# Reading the interface between a minibinder and a DinB-like protein

The target is a bacterial DinB-like domain-containing protein, possibly just one domain of it.

Target sequence: MSLGEGDAFGLGDNLVDNDRSPDRRKGGRLMDTAREFLRHTLATLAYRGGKIIKDVPDDFATFRAGNGVRTPIELLAHLGDLVEWSSNMAQGNPAWNPAAPSTWSEDSERFFSALKHFDEYLGSDGAIGAPIERLFQGPLADALTHLGQLVMLRRIAGAPMRSENYYKASVETGRVGPDQNAPQYEFD

Starting binder, 63 residues long: GLTPEEYYQGWEEAREEFHQQLREIFEENDDDDDDDDDLEERLMMMMQAFMEFDQAVEDLFAN

The site is mostly helical. Binder helix 1 lies along the target stretch from E133 to I156, while helix 2 also reaches target T33, F37 and R48. All structures and outcomes here reflect a computer's prediction of the interface, with nothing measured in a laboratory.

Each mutant is compared with the parent sequence, meaning the best design so far. Mutations are always in the binder.

## Contacts along the two helices

What does L39V, a shorter side chain in helix 2, do?

Result: The mutant is a poorer predicted binder, so leucine stays. L39 rests against target E133, whereas valine meets target L30 instead. Valine's shorter reach or its lower preference for helices may be responsible.

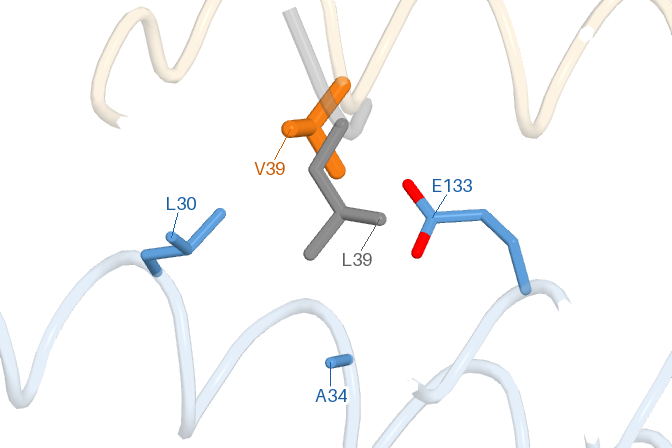
L39V near target L30, A34 and E133, with the old side chain gray, the new one orange and target residues blue. Only one of the repeated predictions is pictured each time, with dashes for its possible hydrogen bonds; the text follows the consensus of the predictions, so the two can differ.

How does the pair W11F/E40K fare?

Result: It is predicted to bind more tightly and becomes the parent sequence. Phenylalanine gives up tryptophan's hydrogen bond to the target T145 backbone and its packing with T145 and H146. It keeps target Q149 and M152 and adds G148, where the lack of a side chain can let a ring lie close. K40 still touches target T33 but loses L15 and the salt bridge to R29. Neither mutation can be credited alone.

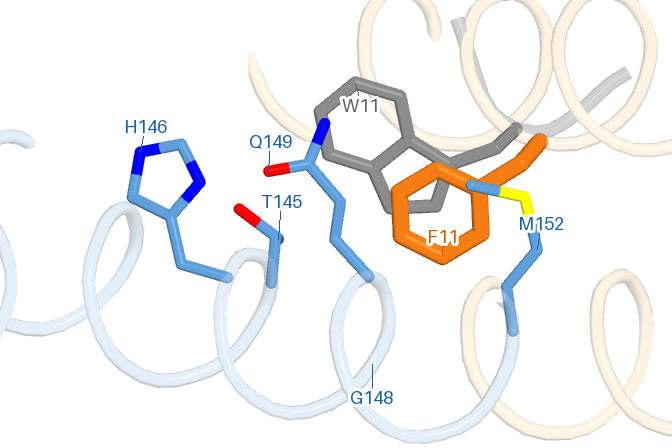
W11F with target T145, H146, G148, Q149 and M152.

What follows when H19N exchanges one polar side chain for another in helix 1?

Result: Predicted binding is weaker, and histidine is kept. H19 lies against target A141 and D142 and hydrogen bonds to D142. Asparagine makes no lasting contact, perhaps because it is too short.

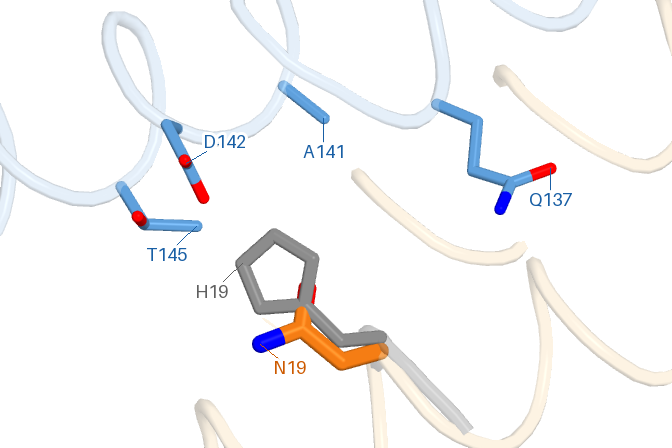
H19N with target Q137, A141, D142 and T145.

What about R15P/K40R, one mutation in each helix?

Result: The mutant scores far below the parent sequence and is dropped. R15 and K40 touch target T145 and T33, respectively, but the mutant cannot be placed reliably on the target. Proline is the natural suspect, since it lacks the backbone NH that a helix uses for hydrogen bonding.

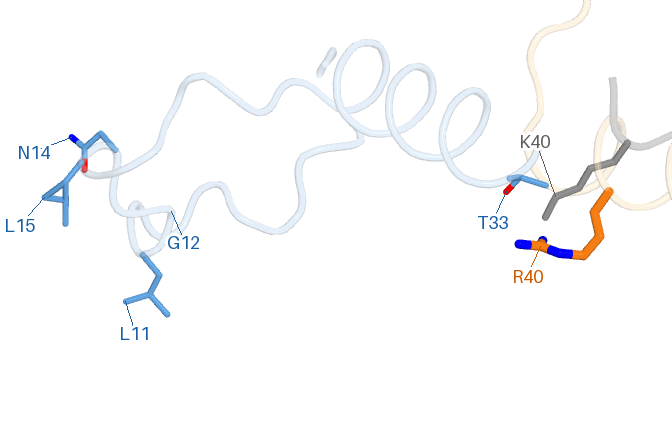
K40R with target L11, G12, N14, L15 and T33.

## The connecting loop and nearby helical turns

D34K reverses a charge in the binder's loop. What is the effect?

Result: It is predicted to be neutral and is not adopted. Lysine removes a close approach of like charges with target E133, but only grazes target K26, and binder D36 loses a hydrogen bond to target T33. These effects may cancel or simply be small.

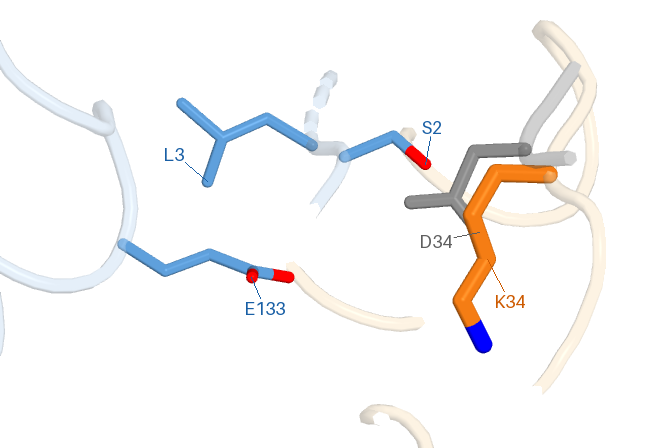
D34K with target S2, L3 and E133.

How does the interface respond to H19S/R42F?

Result: Predicted binding is much weaker, and the parent sequence stands. H19 hydrogen bonds to target D142, and R42 forms a salt bridge with target E133. The mutant yields no dependable arrangement to inspect. A short serine and an uncharged ring could undo both links, though their shares of the loss are unknown.

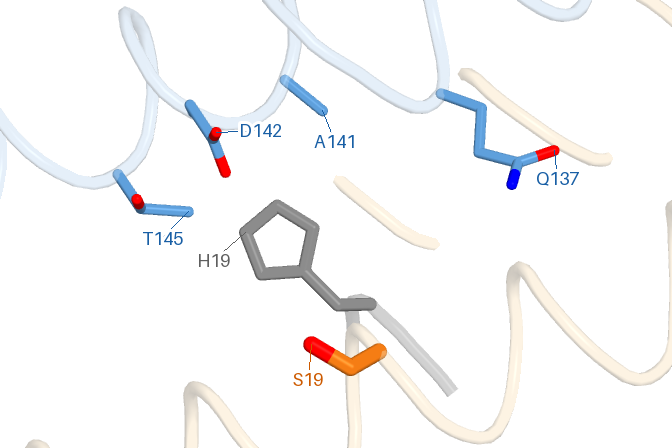
H19S with target Q137, A141, D142 and T145.

What does K40R do by itself?

Result: It scores about level with the parent sequence, so lysine remains. Arginine preserves the positive charge and the contact with target T33, adding a hydrogen bond to it without evident benefit. This points to proline as the main problem in R15P/K40R.

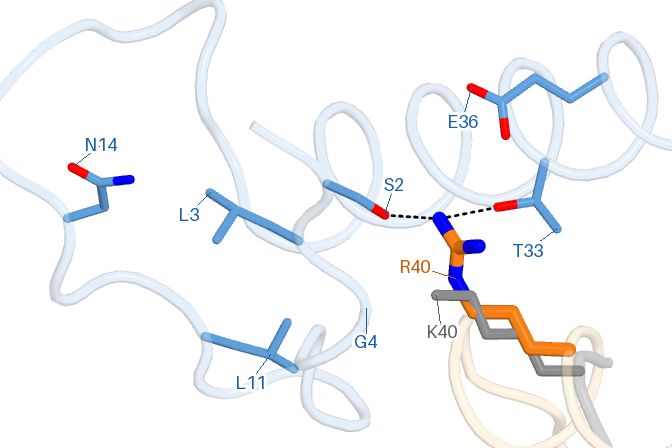
K40R with target residues including L11, N14, T33 and E36.

Where does L22I/K40E stand?

Result: It is a much poorer predicted binder and is set aside. Isoleucine, which branches nearer the backbone, keeps target Q137 but loses F136. E40 trades target T33 for a salt bridge to R29, and binder D36 and L39 also let go of T33. The restored salt bridge does not rescue the pair, and either mutation could be at fault.

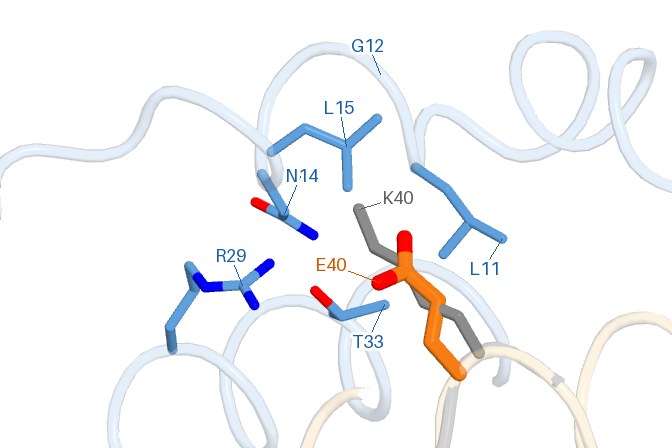
K40E with target L11, G12, N14, L15, R29 and T33.

What happens when F26M replaces a ring with a flexible chain late in helix 1?

Result: The mutation is predicted to be beneficial and joins the parent sequence. Methionine retains phenylalanine's contacts with target E133 and R134 and also reaches Q137. It may fit among these long polar side chains more easily than a rigid ring does.

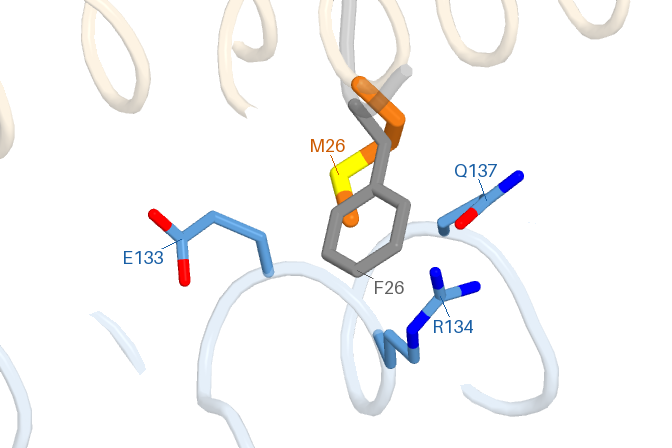
F26M with target E133, R134 and Q137.

## Helix 2 and the neighboring start of helix 1

How does M51Q, a more polar side chain in helix 2, compare?

Result: Predicted binding is essentially unchanged, and methionine stays. M51 has no consistent partner in this parent sequence, and glutamine merely brushes target Y167, suggesting a peripheral position.

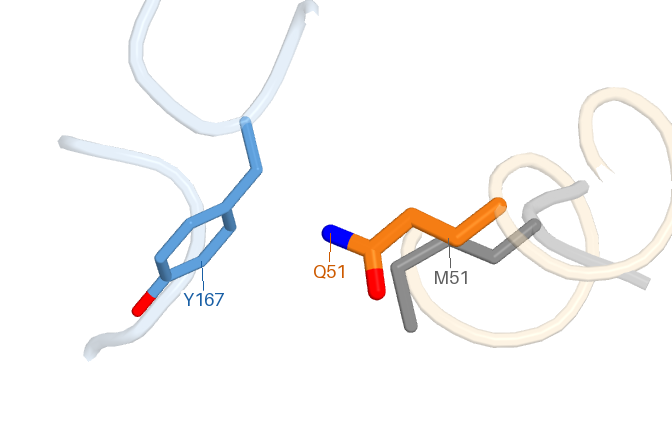
M51Q with target Y167.

Two residues along, what does F53L do?

Result: The mutant is predicted to bind far more weakly and is discarded. F53 presses against target T145, which leucine scarcely reaches. Binder Y7, M26 and F61 also lose contact with target R155, Q137 and V151, respectively, although binder E58 gains a salt bridge to R155. The ring may help seat both helices.

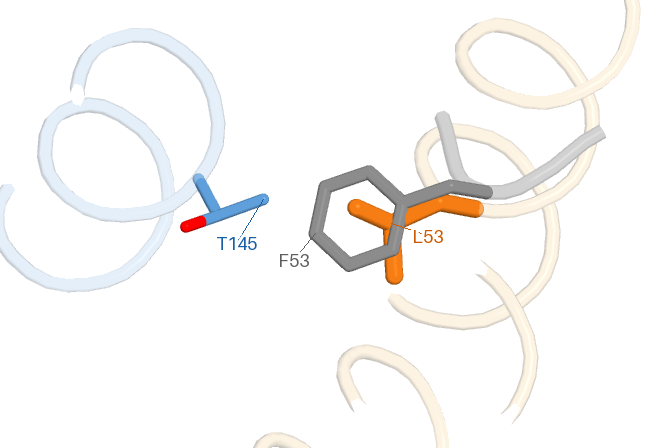
F53L with target T145.

Y8F removes a hydroxyl early in helix 1. What follows?

Result: The mutant scores about the same and is not carried forward. Phenylalanine keeps target V69 and M152 and adds A65, L153 and I156, while binder E12 loses a hydrogen bond to target Q149. Broader nonpolar contact brings no net predicted gain here.

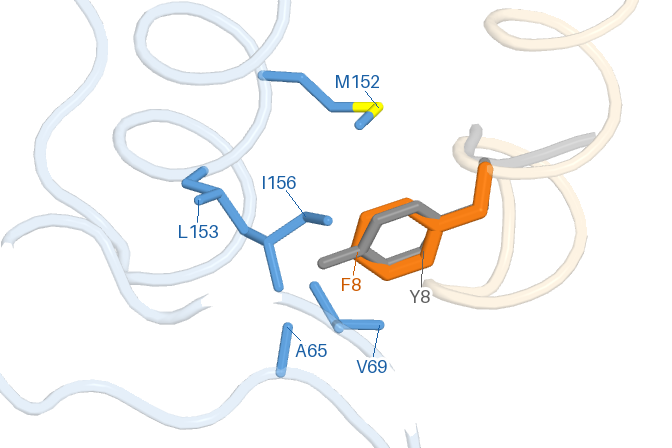
Y8F with target A65, V69, M152, L153 and I156.

What comes of L39E/D54Q, which adds one acid to helix 2 and removes another?

Result: The pair is predicted to be strongly deleterious and is rejected. E39 keeps leucine's contact with target L30 but puts a negative charge beside target E133. Q54 loses aspartate's salt bridge to target R48, and the binder shifts. Both changes look electrostatically costly, but this mutant cannot separate them.

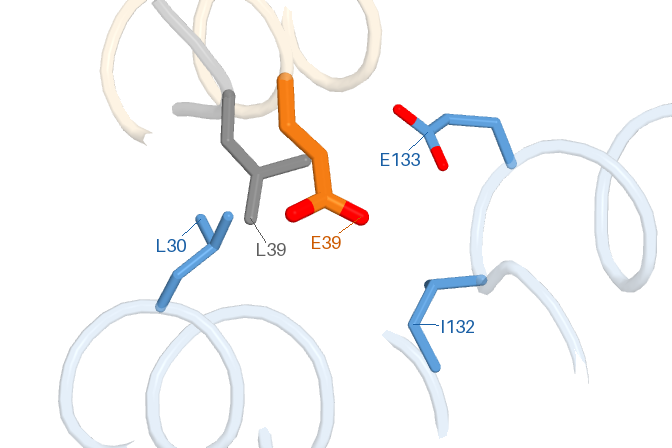
L39E with target L30, I132 and E133.

## The helix 1 face and the edges of the site

How does a small polar residue fare in F11T?

Result: The mutant scores below the parent sequence, which keeps F11. Threonine hydrogen bonds to target Q149 and still touches M152, but the ring's packing over G148 and Q149 is gone and the binder moves. The new bond apparently cannot replace that flat surface.

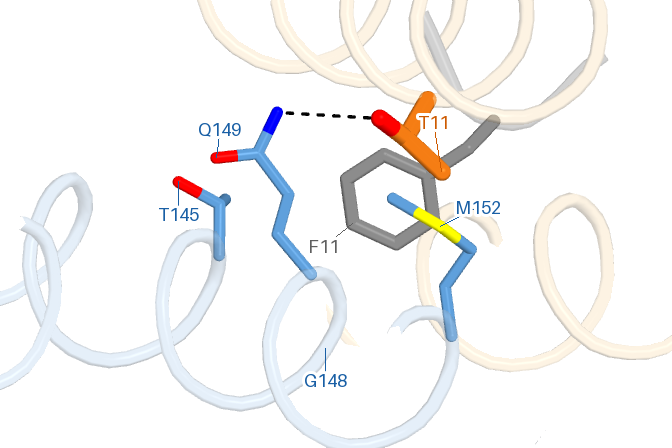
F11T with target T145, G148, Q149 and M152.

And what of F11Y, which adds a hydroxyl to the ring?

Result: Predicted binding is weaker, so phenylalanine stays again. Tyrosine keeps target G148, Q149 and M152 and adds hydrogen bonding to the T145 backbone and Q149. However, the binder repositions, and its Y7 loses target M152, R155 and I156. Accommodating the hydroxyl may cost packing one turn away.

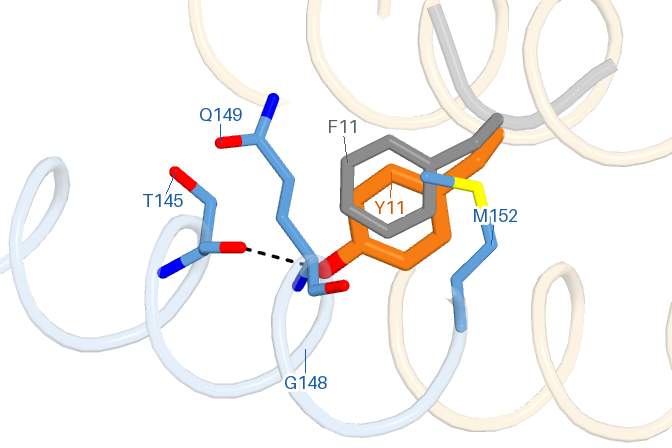
F11Y with target T145, G148, Q149 and M152.

What does the charge reversal R15D do in the middle of helix 1?

Result: It is predicted to be neutral, and arginine is retained. In this parent sequence, R15 forms a salt bridge with target D142 and a hydrogen bond with T145, while aspartate hardly meets T145. Binder H19 loses packing too. The contacts do not explain why so little changes.

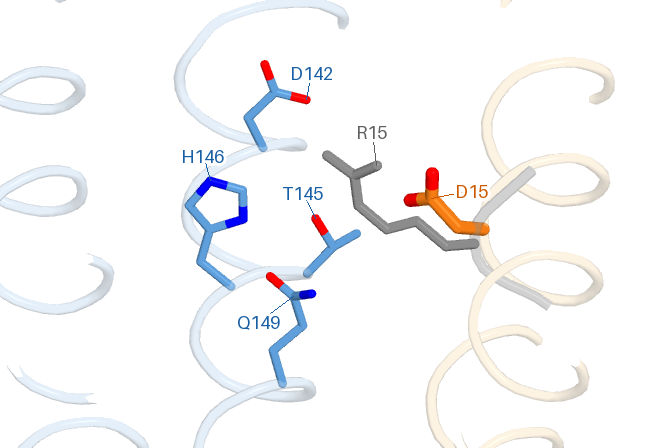
R15D with target D142, T145, H146 and Q149.

At the start of helix 2, how does D36Q compare?

Result: It is a comparable predicted binder, leaving the parent sequence unchanged. D36 sits against target R29 and L30, with a salt bridge to R29. Glutamine only skims them, and the binder shifts, bringing its M47 onto target F9. The salt bridge seems dispensable.

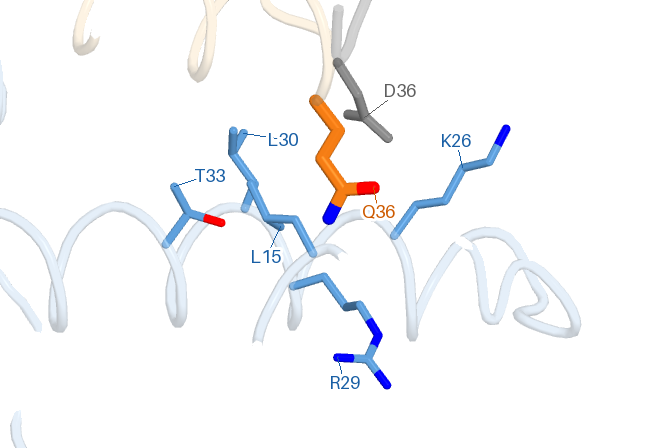
D36Q with target L15, K26, R29, L30 and T33.

What happens when Y8V puts a small branched side chain in place of a ring?

Result: Predicted binding is stronger, and the mutation is kept. Valine touches target V69 and M152 just as tyrosine does. Elsewhere, binder M47 gains target F9, while binder H19 and M26 lose some packing. Since Y8F is neutral, compactness may matter more than removing the hydroxyl, but the contacts offer no clear explanation.

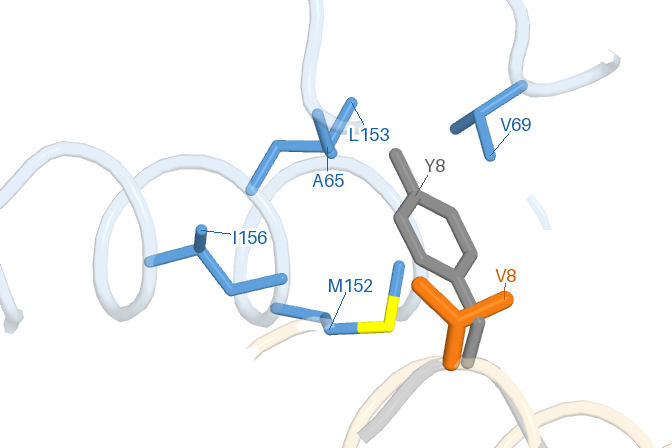
Y8V with target A65, V69, M152, L153 and I156.

## The whole interface

The best design carries Y8V/W11F/F26M/E40K. It is a far better predicted binder than the starting design, and its interface is modelled with confidence.

Final sequence: GLTPEEYVQGFEEAREEFHQQLREIMEENDDDDDDDDDLKERLMMMMQAFMEFDQAVEDLFAN

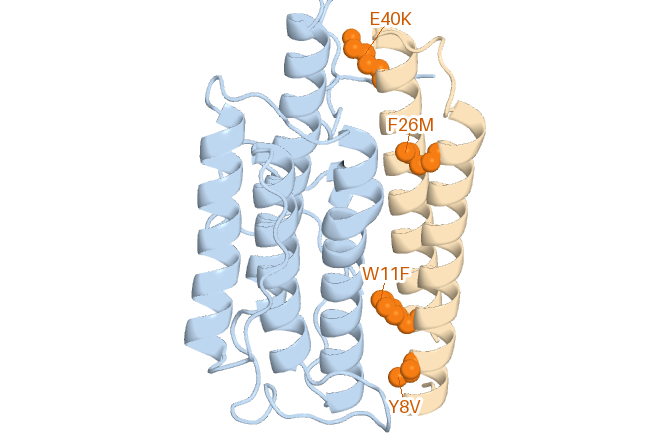
The final complex, with the target pale blue, the binder pale orange and side chains that differ from the start as orange spheres.

On helix 1, the predictions favor nonpolar side chains of suitable size: valine at 8 against target V69 and M152, phenylalanine at 11 over target G148 and Q149, and flexible methionine at 26 beside target E133 and R134. They also favor histidine at 19, hydrogen bonded to target D142.

On helix 2, they favor leucine over valine at 39 and, strongly, phenylalanine over leucine at 53, facing target T145. Binder L22 against target F136 and the salt bridges from binder R42 and D54 to target E133 and R48 look worth keeping, though that evidence comes from paired mutations. Lysine and arginine serve about equally at 40.

The predictions argue against threonine or tyrosine at 11, asparagine at 19 and, less directly, proline within helix 1 or an acid at 39. Binder positions 15, 34, 36 and 51 each tolerate a polar or charged substitution. Overall, the predictions favor intact helices and well-fitted side chains, and an extra hydrogen bond or contact is not enough by itself.